# A nanobody against a helical face of aminopeptidase N

An arginine stands in the middle of this site on aminopeptidase N from Mycobacteriales, with a second arginine beside it and a proline one helical turn away. Around it, helices present a mixture of charged and nonpolar side chains. The binder is a nanobody, and all structures and outcomes here are computational predictions that have not been tested experimentally.

The target sequence, which may be a single domain of the enzyme: MQRDPTAAGKRHAAQARAARPQFVVKDEAFTTVVEDDTLANATGRAMIAGIAAPGQGELLKPFARRYFQAIPGVWARRSGEVAQSVVIGLYPHWDISEQGITAAEEFLSDPEVPPALRRLVLEGQAAVQRSLRARNFDADG

The starting nanobody: QVQLQESGGGLVQAGGSLRLSCAASGSISGIDYTGWYRQAPGKQREFVAISYDGRTDYAGSVKGRFTISRDNAKNTVYLQMNSLEPEDTAVYYCNVYKKNKLYWGQGTQVTVSA

The two are predicted to dock like this:
Amino acid sequence: MQRDPTAAGKRHAAQARAARPQFVVKDEAFTTVVEDDTLANATGRAMIAGIAAPGQGELLKPFARRYFQAIPGVWARRSGEVAQSVVIGLYPHWDISEQGITAAEEFLSDPEVPPALRRLVLEGQAAVQRSLRARNFDADG
Amino acid sequence: QVQLQESGGGLVQAGGSLRLSCAASGSISGIDYTGWYRQAPGKQREFVAISYDGRTDYAGSVKGRFTISRDNAKNTVYLQMNSLEPEDTAVYYCNVYKKNKLYWGQGTQVTVSA
């Protein structure tokens, strides 16, 4: 038990702050996660969990697109563990739409995307595709 | 490719108003979102306003005083700034997100004197 107990409290507070349903909160948290190269990985994961709080899909729409612009820089600048945490955690699972699937396809059309990054984005896209199919089946359209 | 140019900045007395314009060189129809940010000297760039999918949102410090709007026919985004305060002094930037790319303008200076 060599961990600092206040570190866990700080991570819980970071998650709670990022979970607030306000655009400015999401914008600051998203920007910090993708641009602050000094951010500790555990803190970043807590902020990501807060950003992606359930039931906020409409609020998070702009970030579904900013994700694709941001992740090449994250991949290039951060350690592999941190970069993977961000790419996986911020994937716009909340954007269950044809537009979100197309945004991923446009990102993947760039041959310069590194193979490991490409695989992670494909996995996120596949999850959204499954969710969209399930939604369409339930609607029985 | 979209190029953005802000205008309408300048020096204004506290309590005054300015209207910033952000003219786009390409069509802004079909954009995912557009917004305004600002950066004071020595500070990080901060969010001001956003418009997306029929919705608008504002930073708490400007809510009720600033209004974002756009005119698709003129390919222009606006920021109406009323009841200006010295703490609103900054370089103001517009942005447009279209086709997985975020485009930024070059900024326009707003200076609010006491």
């Amino acid at each position: 038990m060599q961990r600092d107990p206040t570190a866990a409290g700080k991570r819980h507070a970071a998650q709670a702050r990022a979970a607030r349903p306000q655009f400015v909160v999401k914008d600051e948290a998203f920007t910090t996660v993708v641009e602050d190269d000094t951010l500790a990985n555990a803190t970043g994961r807590a902020m990501i969990a807060g950003i992606a709080a359930p039931g906020q899909g409409e609020l998070l729409k702009p970030f579904a697109r900013r994700y694709f612009q941001a992740i090449p820089g994250v991949w290039a600048r951060r350690s592999g563990e941190v970069a993977q945490s961000v790419v996986i955690g911020l994937y716009p699972h909340w954007d269950i739409s044809e537009q979100g699937i197309t945004a991923a396809e446009e990102f993947l059309s760039d041959p310069e995307v590194p193979p490991a990054l490409r695989r992670l984005v494909l996995e996120g896209q596949a999850a959204v595709q499954r969710s969209l199919r399930a939604r369409n089946f339930d609607a029985d359209g | 490719q979209v190029q953005l140019q802000e205008s309408g900045g300048g020096l204004v007395q506290a309590g005054g108003s300015l209207r910033l314009s952000c003219a786009a060189s390409g069509s802004i129809s079909g954009i995912d979102y557009t917004g305004w940010y600002r950066q004071a000297p020595g500070k990080q760039r901060e969010f001001v306003a956003i418009s997306y999918d029929g919705r608008t949102d504002y930073a708490g410090s400007v809510k009720g005083r600033f209004t974002i709007s756009r005119d698709n026919a003129k390919n222009t985004v606006y920021l109406q700034m009323n009841s200006l305060e010295p703490e609103d002094t900054a370089v103001y930037y517009c942005n447009v997100y279209k086709k997985n790319k975020l485009y930024w303008g070059q900024g326009t200076q707003v200076t609010v004197s006491a």

Residues are numbered sequentially along each chain, not by an antibody scheme. The starting design has no reliable predicted placement on the target. Each round makes one change to the running best and is judged against it.

## The helical face from E58 to Q69

In round 1, Y52→W in CDR2 appears to improve predicted binding to the target. The tyrosine design has no dependable contacts to compare, but the tryptophan lies against the target's E58, L59 and P62 and hydrogen bonds to the backbone of E58. An indole offers both a broad nonpolar face and a hydrogen bond donor, which probably helps the loop settle here. W52 is carried forward.

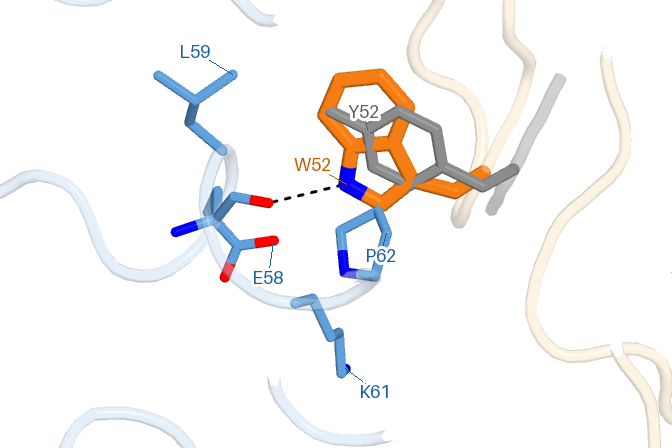
Y52→W beside the target's E58, L59, K61 and P62, with the old side chain gray, the new one orange and the target's residues blue. The close-ups each come from a single predicted structure, whose polar contacts are dashed; the text counts only contacts that most of the models share.

Upon D32→K in CDR1, in round 2, the complex is predicted to form far less readily. The aspartate rests against the target's R65 and makes a salt bridge with it, whereas the lysine variant cannot be placed with confidence. Reversing the charge plausibly turns an attraction into a repulsion. D32 stays.

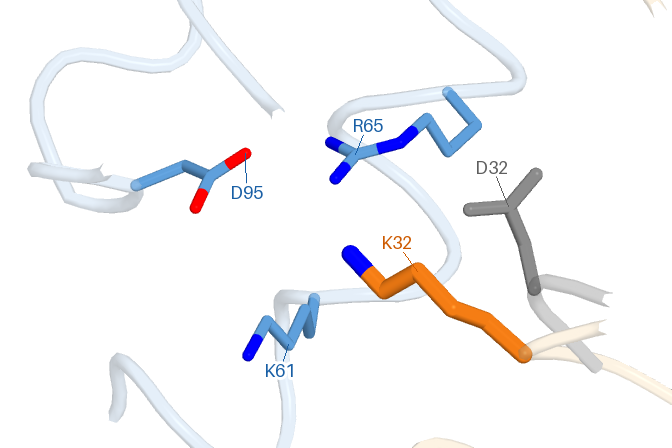
D32→K laid onto the earlier design's pose, with the target's K61, R65 and D95.

When Y97→D is introduced into CDR3 in round 3, the modelled complex is much weaker. The tyrosine lies along the target's R65, R66 and Q69 and hydrogen bonds to the backbone of R65. With aspartate, the binding mode becomes uncertain. An acid might seem a natural partner for these arginines, but their side chains also have long hydrocarbon stems, which a short, charged residue probably covers poorly. The change is dropped.

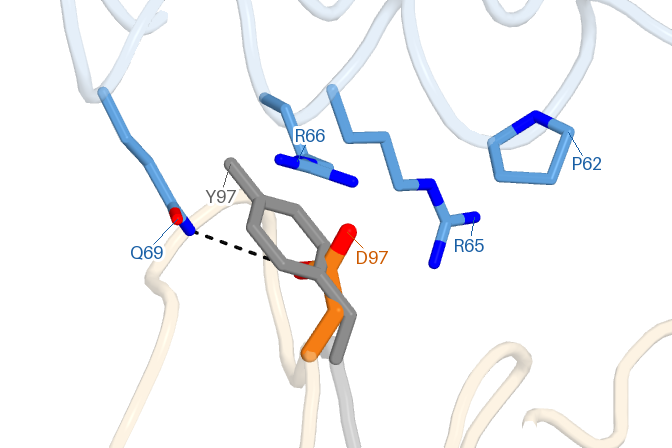
Y97→D with the target's P62, R65, R66 and Q69.

Round 4 makes R55→K in CDR2, and the binder is now expected to bind the target less readily. The arginine touches the target's E58. The lysine keeps that contact and adds a salt bridge, while the binder's W52 gains contact with the target's K61. These apparent gains do not explain the loss, and R55 is retained.

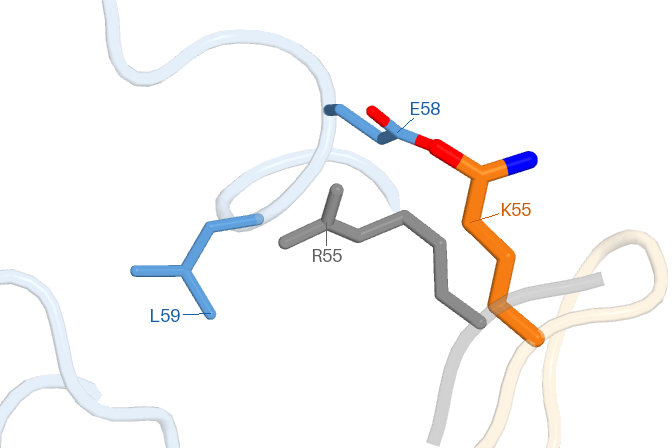
R55→K beside the target's E58 and L59.

For the D53→Q variant of round 5, also in CDR2, predicted affinity falls sharply relative to the running best. The aspartate forms a salt bridge with the target's K61 but also sits near the like charge of the target's E58. Glutamine removes both the attraction and the repulsion, and no reliable placement remains. The pairing with the lysine may be worth more than the nearby glutamate costs. D53 stays.

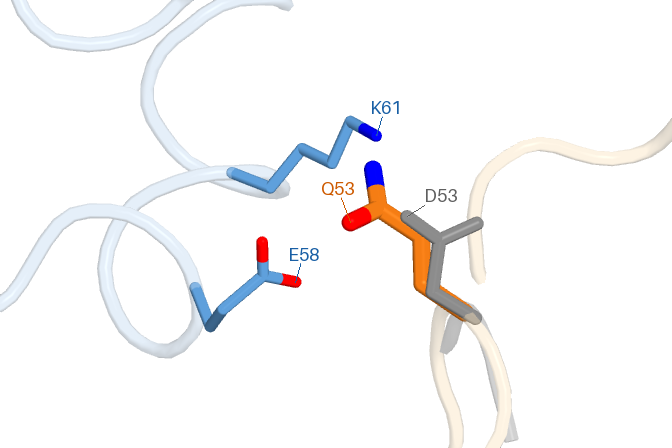
D53→Q laid onto the earlier design's pose, with the target's E58 and K61.

## CDR3 and its neighboring loops

With Y97→M in round 6, predicted binding improves greatly. Methionine keeps the tyrosine's contact with the target's R65 and R66 but gives up the backbone hydrogen bond and the contact with Q69. Elsewhere in CDR3, N100 comes to rest against the target's F68.

Read alongside the aspartate result, this suggests that position 97 needs nonpolar surface against the arginine stems and can do without the hydrogen bond. A flexible thioether side chain may follow those stems better than a rigid ring does. M97 joins W52 in the running best.

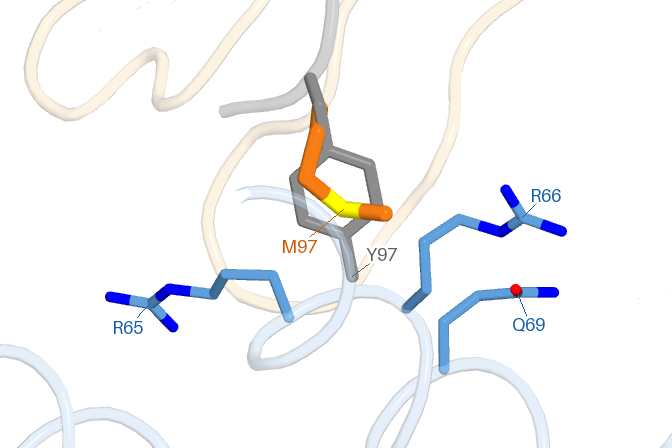
Y97→M against the target's R65, R66 and Q69.

In round 7, R55→T appears to impair predicted binding severely. In the current running best, this CDR2 arginine both touches the target's E58 and forms a salt bridge with it. The threonine variant has no well-defined position on the target. Lost reach and charge may contribute, although lysine has both and also fares worse, so something more particular to arginine may matter. The change is discarded.

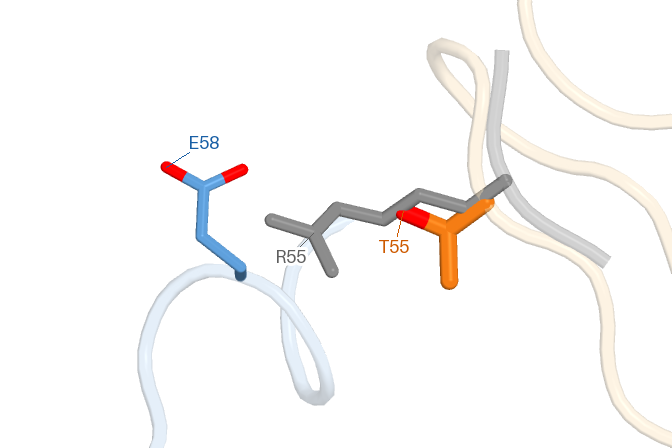
R55→T laid onto the earlier design's pose, with the target's E58.

Upon D32→F in round 8, the modelled complex forms much less readily. The phenylalanine still lies against the target's R65, but the salt bridge is gone. Aromatic rings can pair well with arginine, yet here contact alone seems a poor substitute for an opposite charge. The aspartate is kept.

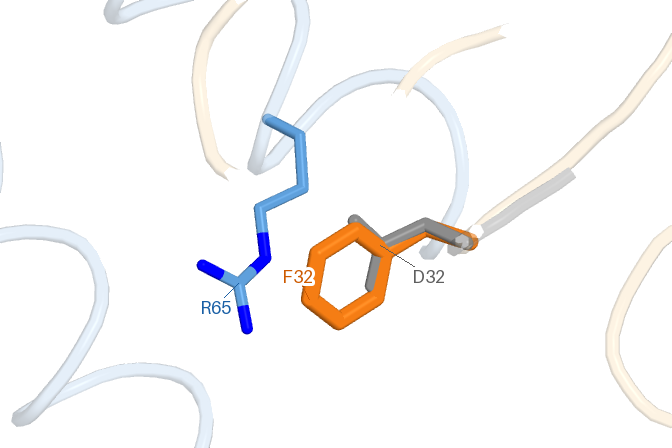
D32→F beside the target's R65.

When N100→G is introduced into CDR3 in round 9, the predicted complex is far weaker. The asparagine hydrogen bonds to the target's R65 and to the backbone of its A103, while resting on F68, so it links separate parts of the site. The glycine variant cannot be docked reliably. Removing the amide probably breaks that link, and added backbone freedom may loosen the loop. N100 stays.

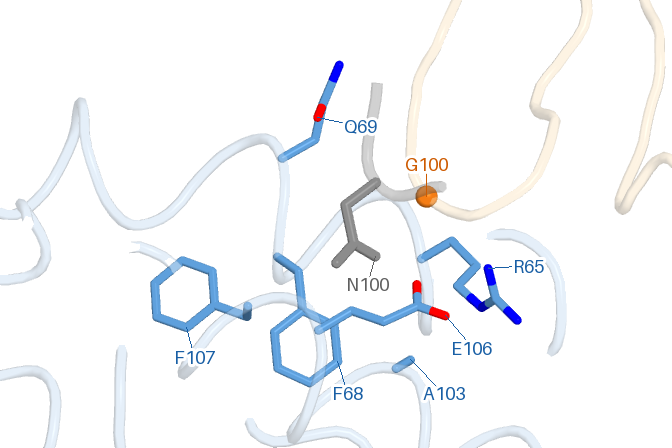
N100→G with the target's R65, F68, Q69, A103, E106 and F107.

Round 10 brings K99→P, next door in CDR3, and the binder is now predicted to bind far less readily. The lysine only grazes the target's R65 and E106, and the proline still brushes E106. So small a difference in contact does not account for the drop. Proline restricts the backbone and may distort the turn that presents the binder's N100. The lysine remains.

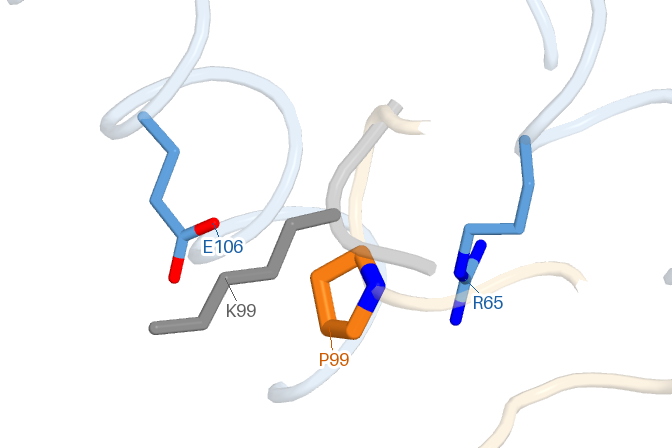
K99→P near the target's R65 and E106.

## From the F23 patch across to Q69

For the D57→E variant of round 11, in CDR2, predicted affinity rises relative to the running best. The aspartate touches the target's F23 and hydrogen bonds to its backbone. Glutamate loses that bond but reaches L59 as well as F23. The binder's W52 gains contact with the target's F23 and K61 and loses its hydrogen bond to the E58 backbone, while the binder's R55 gives up its salt bridge with E58.

The extra methylene seems to let CDR2 trade polar bonds for a closer fit over a nonpolar patch. The result also suggests that the R55 salt bridge is dispensable. E57 is carried forward with W52 and M97.

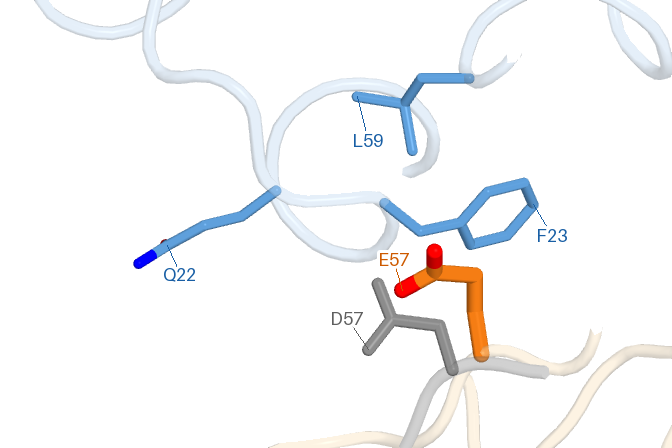
D57→E with the target's Q22, F23 and L59.

With L102→F in round 12, predicted binding weakens greatly. This CDR3 leucine sits against the target's Q69, and the phenylalanine variant has no trustworthy placement. Both side chains are nonpolar, so shape is the likelier cause: the larger, flat ring may not fit or may disturb the loop. L102 is kept.

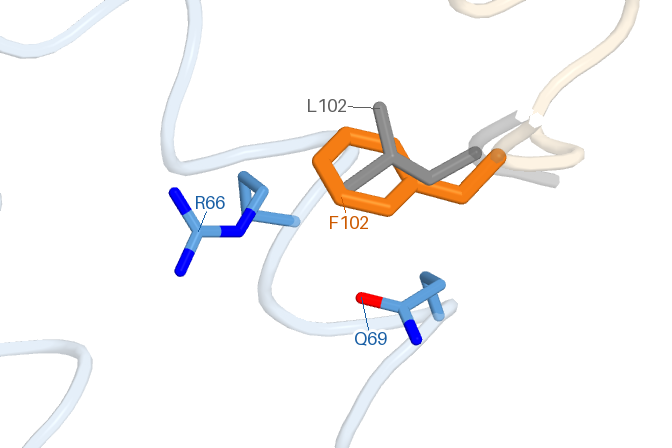
L102→F laid onto the earlier design's pose, with the target's R66 and Q69.

In round 13, D32→W appears to impair predicted binding heavily. The aspartate's salt bridge to the target's R65 is no longer possible, and the binder's position becomes uncertain. As with phenylalanine, a ring does not seem to compensate for the missing charge, and the bulkier indole may also crowd CDR1. The change is not kept.

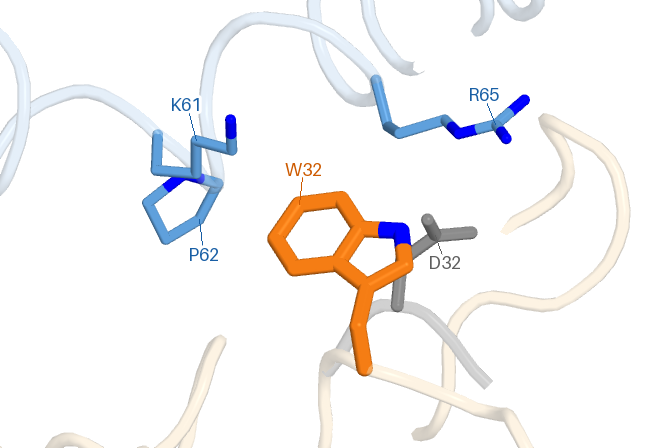
D32→W laid onto the earlier design's pose, with the target's K61, P62 and R65.

Upon Y33→F in CDR1, in round 14, the complex is predicted to form about as readily. Either ring lies against the target's P62 and R66, which suggests that the hydroxyl contributes little. The binder's R55 regains its salt bridge with the target's E58, and the binder's E57 loses contact with L59, with no clear net effect. The running best keeps Y33.

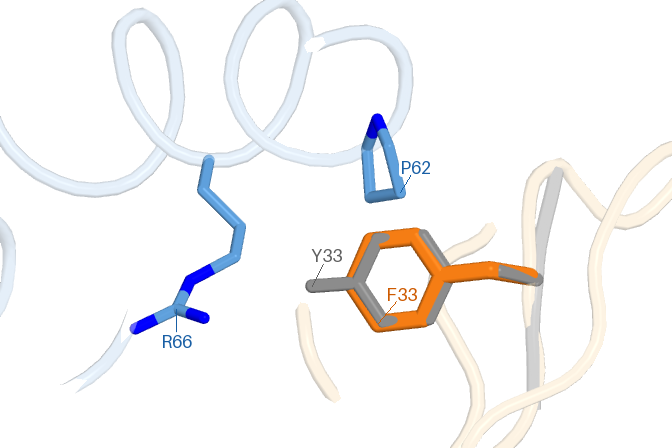
Y33→F against the target's P62 and R66.

When D32→N is introduced in round 15, the modelled complex is much weaker. Asparagine has nearly the size and shape of aspartate but cannot form a salt bridge with the target's R65, and the variant has no dependable binding mode. Of the substitutions at this position, this one points most directly to the negative charge as what matters. D32 stays.

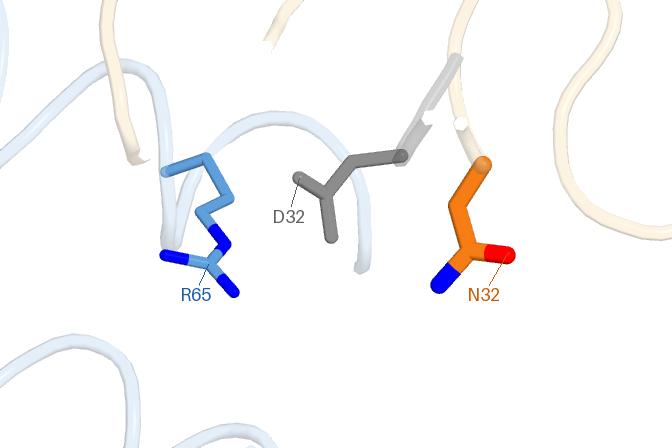
D32→N laid onto the earlier design's pose, with the target's R65.

Round 16 makes R55→F, and the binder is now expected to bind far less readily. In the running best, the arginine leans on the target's L59 and has no salt bridge. Phenylalanine might seem suited to a leucine, but the variant cannot be positioned reliably. The contacts do not explain why arginine outperforms lysine, threonine and phenylalanine alike, and it is retained.

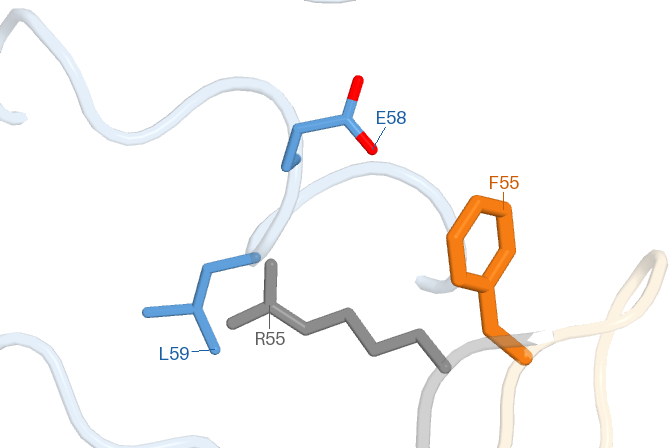
R55→F laid onto the earlier design's pose, with the target's E58 and L59.

## The whole interface

The best design overall carries Y52→W, Y97→M and D57→E. It is predicted to bind far better than the starting nanobody, and its interface is modelled with confidence.

Its sequence: QVQLQESGGGLVQAGGSLRLSCAASGSISGIDYTGWYRQAPGKQREFVAISWDGRTEYAGSVKGRFTISRDNAKNTVYLQMNSLEPEDTAVYYCNVMKKNKLYWGQGTQVTVSA

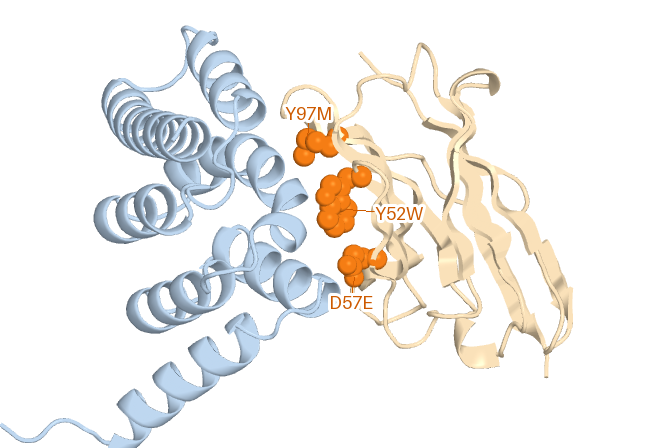
The final complex, with the target pale blue, the binder pale orange and the side chains that differ from the start shown as orange spheres.

## What this target wants from a binder

The predictions favor a binder that meets the target's R65 in several ways: a negative charge from D32, a hydrogen bond from N100 and flexible nonpolar cover from M97. The binder's N100 also reaches the target's F68 and A103, and its L102 rests on Q69. At binder position 33, either tyrosine or phenylalanine serves against the target's P62 and R66.

Toward the other end of the site, they favor covering the target's F23, L59 and P62, with a broad aromatic at binder position 52 and the reach of glutamate at 57. Arginine is preferred at 55, for unclear reasons, and aspartate is preferred over glutamine at 53, although D53 is not among the final contacts. The binder's I50 adds contact with F23 and P62. In the framework, F47 meets the target's F23 and V24, and Y37 hydrogen bonds to its D27, but none of these three binder positions is tested.

The predictions argue against removing the charge at binder position 32, putting aspartate at 97, using proline at 99 or glycine at 100, and enlarging L102 to phenylalanine. They also caution against judging a change by its polar bonds alone: an added salt bridge can accompany weaker predicted binding, and both M97 and E57 improve the design while giving up a hydrogen bond.